Nanobody Mutations Against a Sensor Histidine Kinase

The target, from a Sphingobacterium sensor histidine kinase: MLDDSIQELRRVAHHMMPESLLRYGLKASLTDFCAAIPIADFHYFGNETRLSEKMEIMIYRCIHELVNNALKHAQPSHINVQLVQEENRISFTVQDDGIGFDQEQVTEGMGLQNVRQRVDAFQGKMNIYSSGQGTAVLVKMAIEQKLI

The starting nanobody: QVQLQESGGGLVAAGGSLRLSCAASGNFLSIDTVGWYRQAPGKERELVASINLLPPKNYADSVKGRFTISRDNAKNTVYLAMASLKPEDTAVYYCAATSDWVNPFRILRESEYNYWGQGTQVTVSS

Predicted starting complex, target first:
Amino acid sequence: MLDDSIQELRRVAHHMMPESLLRYGLKASLTDFCAAIPIADFHYFGNETRLSEKMEIMIYRCIHELVNNALKHAQPSHINVQLVQEENRISFTVQDDGIGFDQEQVTEGMGLQNVRQRVDAFQGKMNIYSSGQGTAVLVKMAIEQKLI
Amino acid sequence: QVQLQESGGGLVAAGGSLRLSCAASGNFLSIDTVGWYRQAPGKERELVASINLLPPKNYADSVKGRFTISRDNAKNTVYLAMASLKPEDTAVYYCAATSDWVNPFRILRESEYNYWGQGTQVTVSS
């Protein structure tokens, strides 16, 4: 009973933007998000310099949507999430080993459309690969440079 | 532009271990895929292992269970840990990389790698 209540509270926190994102940044918040999902692993590389609040929120919501899309639609046995932060660029990947889809035959669902719109708003690039081996969504975008 | 430099080769007795390193300079975090190739005398160059940004890793059948590829983006380095070495593992080992996005669900052809190191010799004595 208590354990069930704790798991329910964790699920509710995942649907809301966590206070940990604003306080501790993407690495901590995504570590916590993926840790609540037994088949998900999170990998972080590069520097941990804080990004703008808008960019951190956008990246978190994109990854959250992509992971939930995989759980809902792909029947995966494993999900890998990676975030790589360089000095002037950030990239992330969400890859599952579930059932894929035929990109020529299937219109993007609402979740992928939302991710694409958010990525486009930051002038980023998004590639999708999907097959019988799973789905991989890759995103790259520039980090705004200081004005001098 | 990326420049690759292999190290860690040498002479080792059969059954021994070595760890090869591939140090990268330039835009390393822009690199999507790294592969280790080898070429034995008189033979064509062959893929030994490759690693993308995420799993799965790929291995040649002849090295599965004995070799492990890994990637340390913080140190701009890819490793090939080689255990239970056999005389047939004797070759020049090359590190190769590409900065283009690639489909992670297939193994890249050799021609798709844009950057190559100079190679490091591994000799396994019987």

The site lies mainly on target strands. The binder's CDR1 and CDR2 start near target residues H43, Q82 and V84, and its CDR3 along K125 to K140. Numbering is sequential along each chain, without an antibody scheme. Structures and binding effects are all computed, not measured, and may be mistaken. Each mutant is made from and compared with the template, the best design so far.

Problem: What does W to T at position 101, in CDR3, do?

Solution: Predicted affinity is essentially unchanged, and the template stays. Threonine gives up the target's K125 and M126, keeps N127 and L138, and hydrogen-bonds to K140, perhaps offsetting the lost surface.

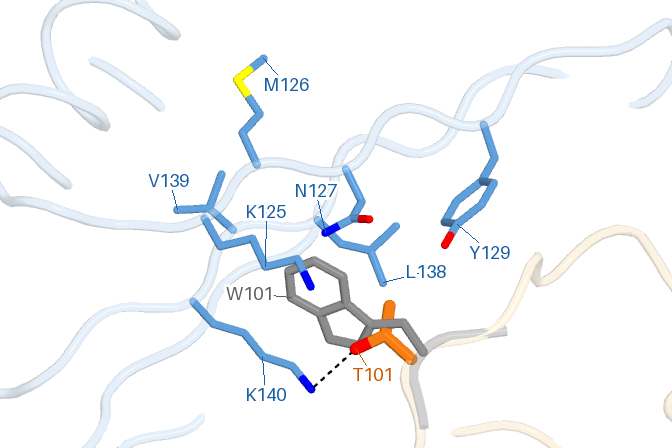
W to T at position 101 near target N127, L138 and K140, with the old side chain gray, the new orange and the target blue. Dashes in these pictures mark polar contacts in a single prediction; the description keeps to bonds found in a majority of the models.

Problem: How does S to P at position 30, with F to W at position 105, fare?

Solution: The pair is computed to be unfavorable and cannot be placed reliably. Binder F105 lay against target Q95, Y129 and Q133 to A136. Tryptophan may crowd that spot, or proline may distort CDR1.

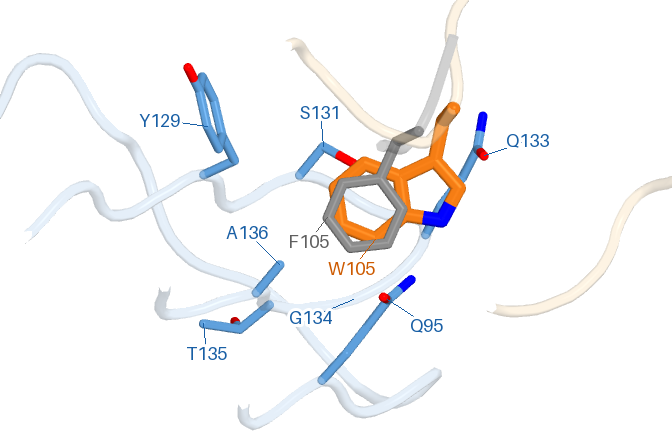
F to W at position 105 near target Q95, Y129 and A136.

Problem: What follows from L to S at position 53 and L to K at position 54, in CDR2?

Solution: Predicted affinity decreases, and the binding mode becomes uncertain. The leucines covered target Q82 and, through position 54, H43, N80, T93 and Q95. Polar replacements plausibly weaken that nonpolar cover.

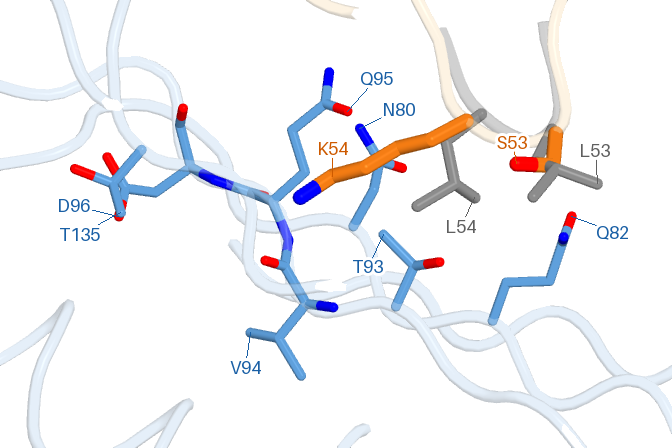
L to S at position 53 and L to K at position 54, laid onto the template's pose near target Q82 and Q95.

Problem: What about P to I at position 104?

Solution: Predicted affinity decreases sharply, with no dependable pose. Proline rested on target Y129 and A136, and its rigid ring may also shape CDR3 as isoleucine cannot.

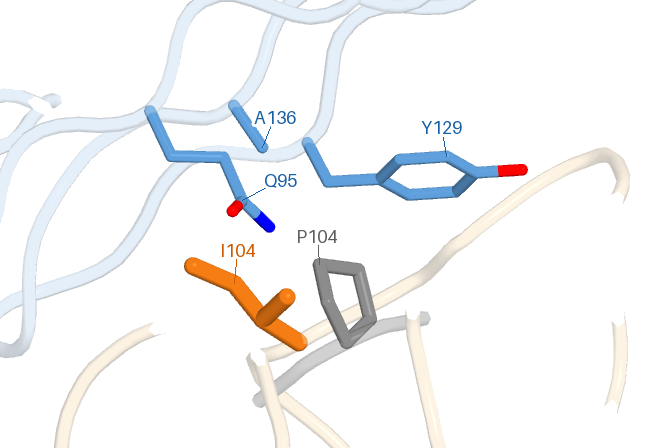
P to I at position 104 near target Q95, Y129 and A136.

Problem: How does L to S at position 53 fare alongside V to R at position 102?

Solution: Together they are computed to be unfavorable. Serine only grazes target Q82, and arginine merely brushes Y129 and L138. Binder W101 gains target S91 but loses K125 and N127. Either mutation could be responsible.

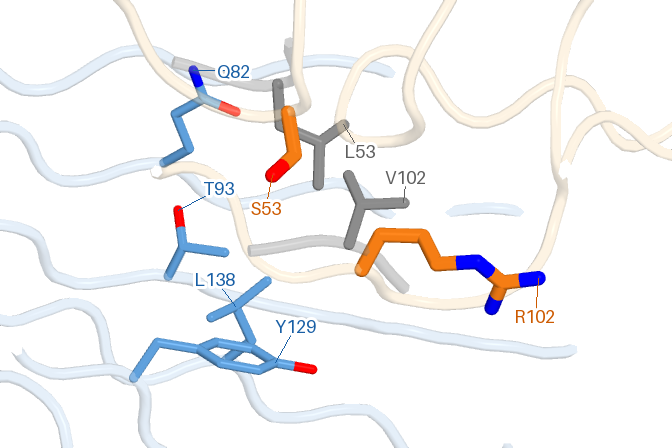
L to S at position 53 and V to R at position 102 near target Q82, Y129 and L138.

Problem: What does N to R at position 52, in CDR2, do?

Solution: Predicted affinity increases, making this the template. Asparagine had no stable contact, and arginine only skims target Q95. The benefit may be indirect: binder L53, W101 and P104 now reach target F45, V139 and Q95, respectively.

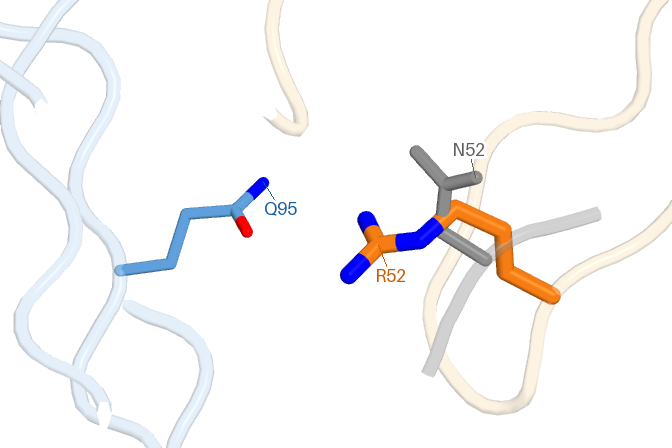
N to R at position 52 near target Q95.

Problem: What follows from L to P at position 29, in CDR1?

Solution: The mutation is computed to be unfavorable. Leucine met target F45 and E86, whereas proline meets only G46. Binder N27 also loses its hydrogen bond to target E86, suggesting a displaced loop.

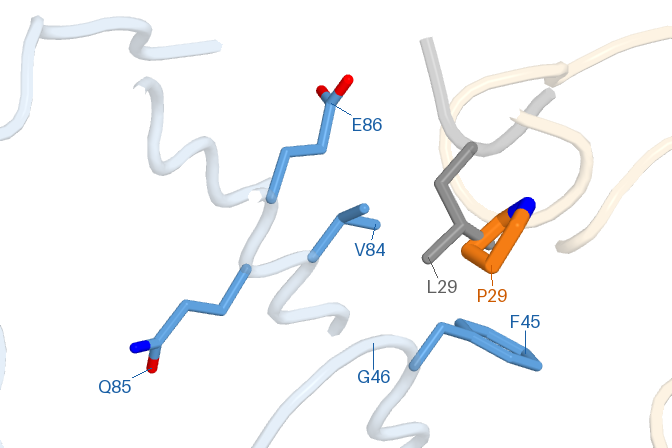
L to P at position 29 near target F45, G46 and E86.

Problem: What about L to F at position 53?

Solution: Predicted affinity holds about level, so leucine stays. Both side chains contact target F45 and Q82, while binder L29 trades target F45 for V84. The ring apparently adds little.

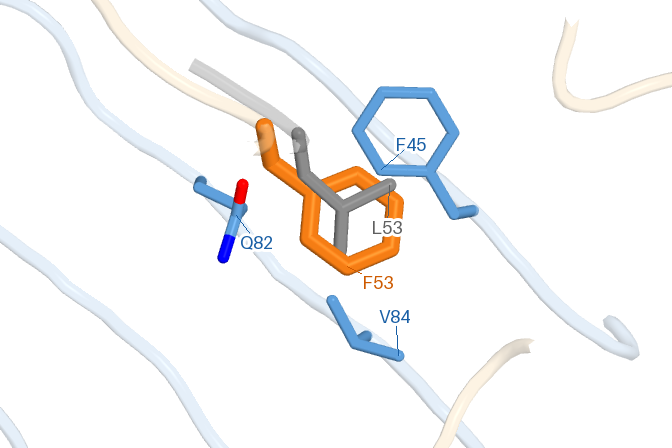
L to F at position 53 near target F45, Q82 and V84.

Problem: How does L to Y at position 54, with W to E at position 101, fare?

Solution: Predicted affinity decreases. Tyrosine loses target T93. Glutamate hydrogen-bonds to target N127 and Y129 but abandons K125, M126, V139 and K140. Placing a charge against nonpolar L138 may be costly, though neither mutation is isolated.

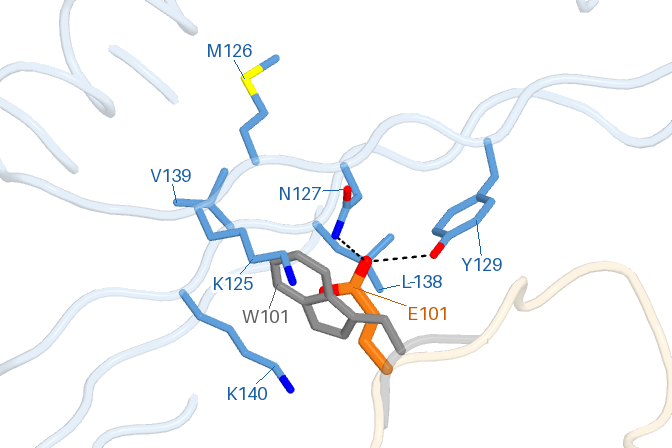
W to E at position 101 near target N127, Y129 and L138.

Problem: What follows from W to M at position 101 and F to L at position 105?

Solution: The pair is computed to be favorable and becomes the template. Methionine keeps most of tryptophan's contacts and adds backbone hydrogen bonds to target N127 and Y129. Leucine exchanges target Q133, hydrogen bond included, for S130, and binder P104 gains target L138. Slimmer side chains may let CDR3 settle closer, but the credit cannot be divided.

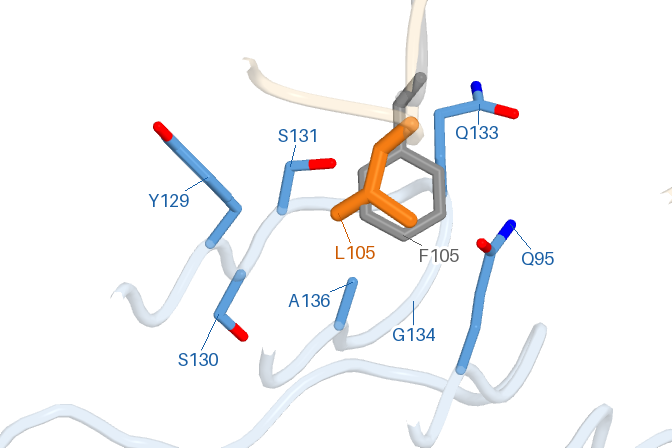
F to L at position 105 near target Q95, Y129, S130 and A136.

Problem: What does L to P at position 105 do?

Solution: Predicted affinity decreases, and the pose changes. Leucine spanned target Q95, Y129, S130 and G134 to A136, but proline retains only Y129, probably lacking the reach and backbone freedom needed.

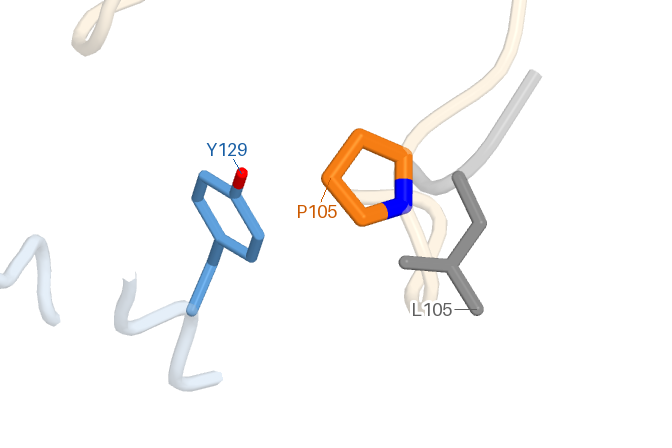
L to P at position 105 near target Y129, with the old binder laid onto the new pose.

Problem: What about S to V at position 30?

Solution: This is computed to be unfavorable. Serine scarcely met target E86 and R89, while valine contacts V84 and forms a backbone hydrogen bond to E86. However, binder N27 loses its own bond to E86, which may outweigh those gains.

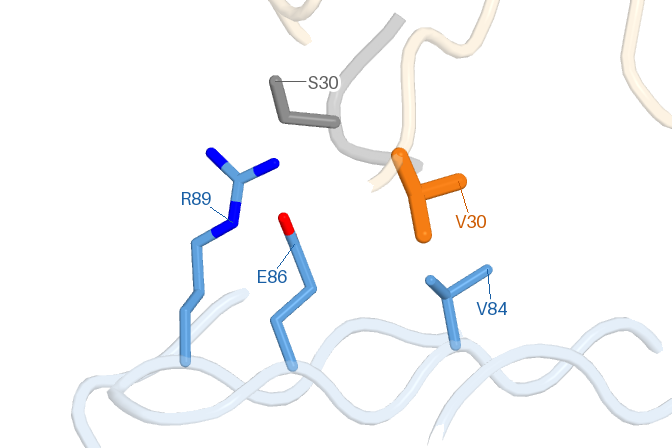
S to V at position 30 near target V84, E86 and R89.

Problem: How does L to R at position 53 fare?

Solution: Predicted affinity increases, and the mutant becomes the template. Arginine keeps target F45 and Q82 and adds V84, so its length seems useful. Binder L29 gains target G46, while binder L54 releases target N80 and Q82.

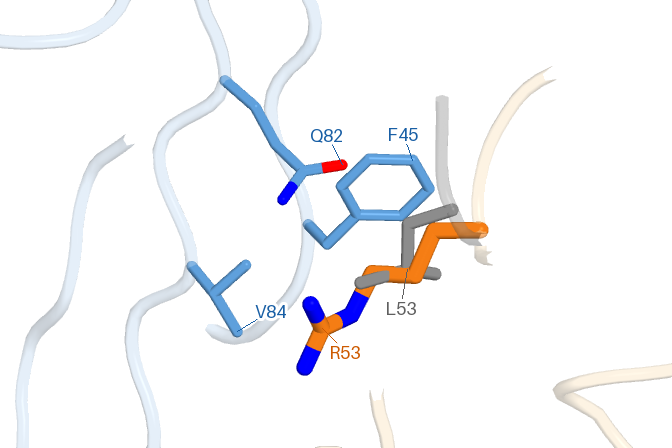
L to R at position 53 near target F45, Q82 and V84.

Problem: What follows from L to Y at position 29 and S to Y at position 99?

Solution: The combination is computed to be unfavorable. Binder Y99 gains a backbone hydrogen bond to target R89, and binder D100 forms salt bridges with R89 and K140. Yet Y29 drops target V84 and E86, and binder N27 and M101 lose hydrogen bonds to target E86 and N127, possibly the greater cost.

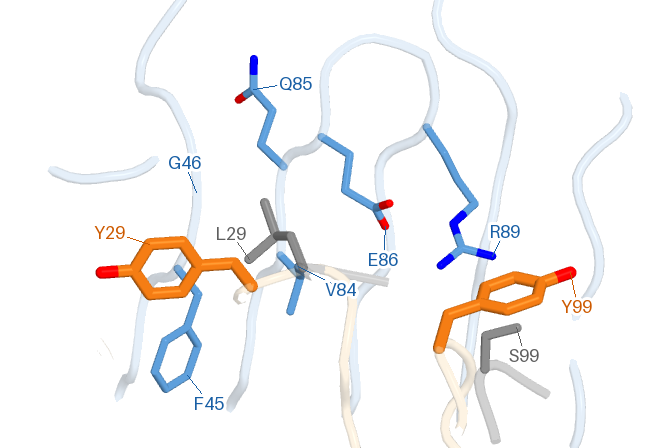
L to Y at position 29 and S to Y at position 99 near target F45, E86 and R89.

Problem: What about S to K at position 30, with L to R at position 54?

Solution: Predicted affinity decreases steeply. Lysine contacts target E86 but brings a like charge close to R89. Arginine retains target H43 and F45 and hydrogen-bonds to H43. Repulsion or the loss of a nonpolar leucine could be to blame.

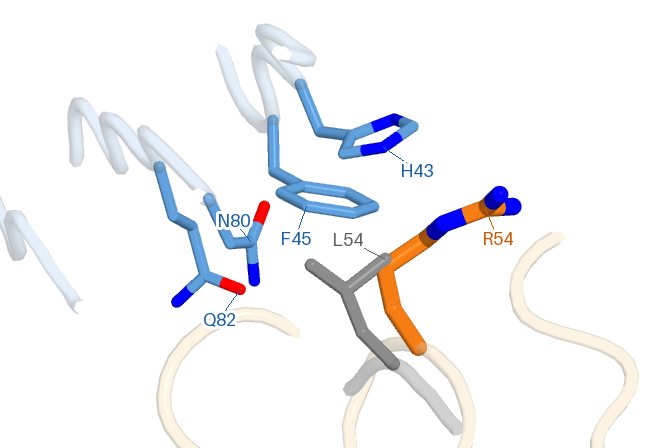
L to R at position 54 near target H43 and F45.

Problem: What does S to E at position 99, in CDR3, do?

Solution: It is computed to be unfavorable. Serine brushed target R89, whereas glutamate finds no lasting partner. Binder D100 gains salt bridges to target R89 and K140, but binder M101 slips from target K125 and N127 toward T93, suggesting a costly loop shift.

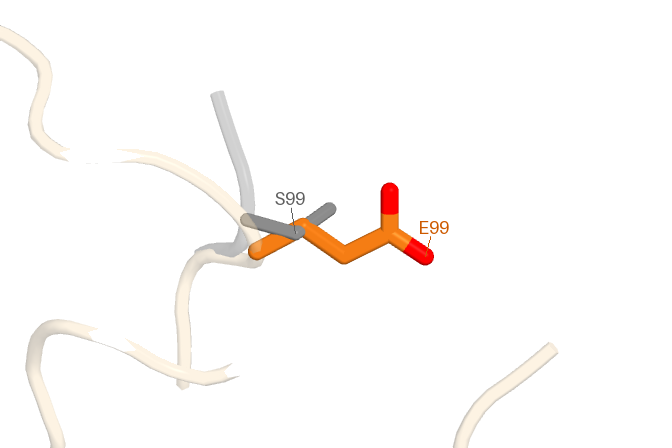
S to E at position 99, with no target residue near enough to draw.

Problem: How does L to Q at position 54, with M to I at position 101, fare?

Solution: A large decrease in affinity is predicted. Glutamine keeps leucine's partners and hydrogen-bonds to target H43. Isoleucine retains only target L138, losing the backbone bonds to N127 and Y129. That loss is a plausible cause, although glutamine may contribute.

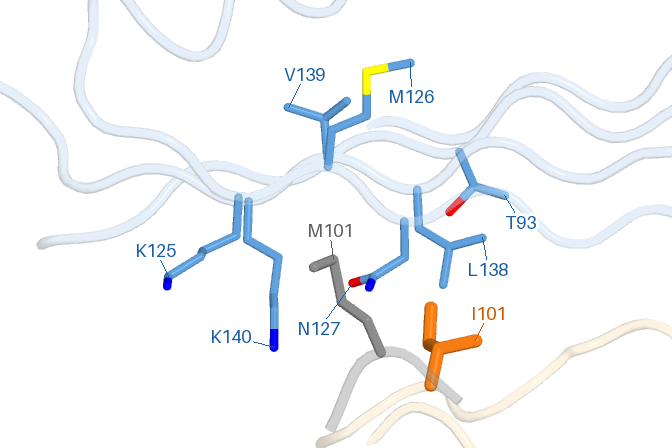
M to I at position 101 near target K125, N127, L138 and K140.

Problem: What follows from L to W at position 29?

Solution: The mutation is computed to be strongly unfavorable. Tryptophan keeps target F45 and G46 but loses V84 and E86. Binder R53 leaves target Q82, and binder M101 loses target K125 and its bond to N127, despite new D100 salt bridges. The bulky ring may push the whole binder askew.

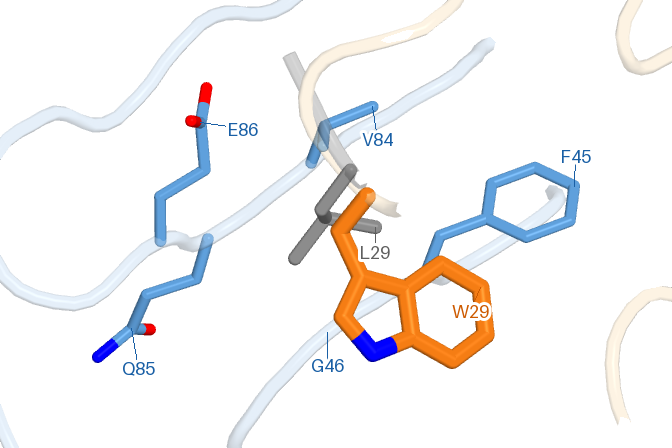
L to W at position 29 near target F45, G46, V84 and E86.

The best design carries R52, R53, M101 and L105. It is predicted to bind far better than the start, with a confidently modelled interface.

Its sequence: QVQLQESGGGLVAAGGSLRLSCAASGNFLSIDTVGWYRQAPGKERELVASIRRLPPKNYADSVKGRFTISRDNAKNTVYLAMASLKPEDTAVYYCAATSDMVNPLRILRESEYNYWGQGTQVTVSS

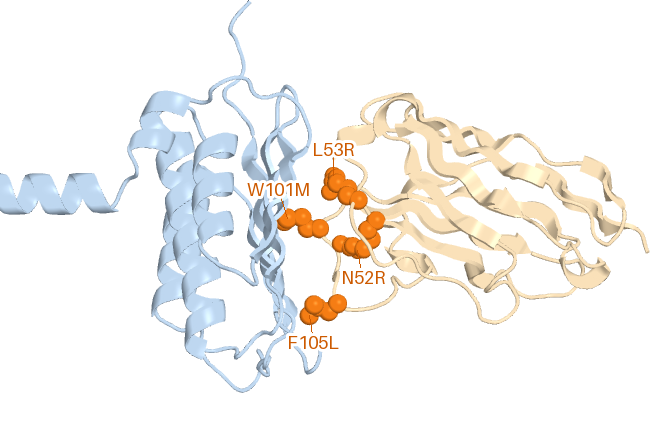
The final complex, with the target pale blue, the binder pale orange and side chains differing from the start as orange spheres.

The predictions favor a binder that holds two patches. Around target H43, F45, Q82 and V84, they favor leucines at binder positions 29 and 54 and a long arginine at 53, with another arginine at 52 and N27 hydrogen-bonded to target E86. Around target Q95, N127, Y129, A136 and L138, they favor flexible methionine at binder position 101, rigid proline at 104 and leucine at 105, although 101 and 105 improved only as a pair.

They disfavor proline or large aromatics at position 29, proline at 105, and replacing the small serines at 30 and 99. Replacements of L54 also fare poorly, though always alongside another mutation. New salt bridges from binder D100 never come with a predicted gain, so preserving the existing fit appears to matter more than adding charged pairs.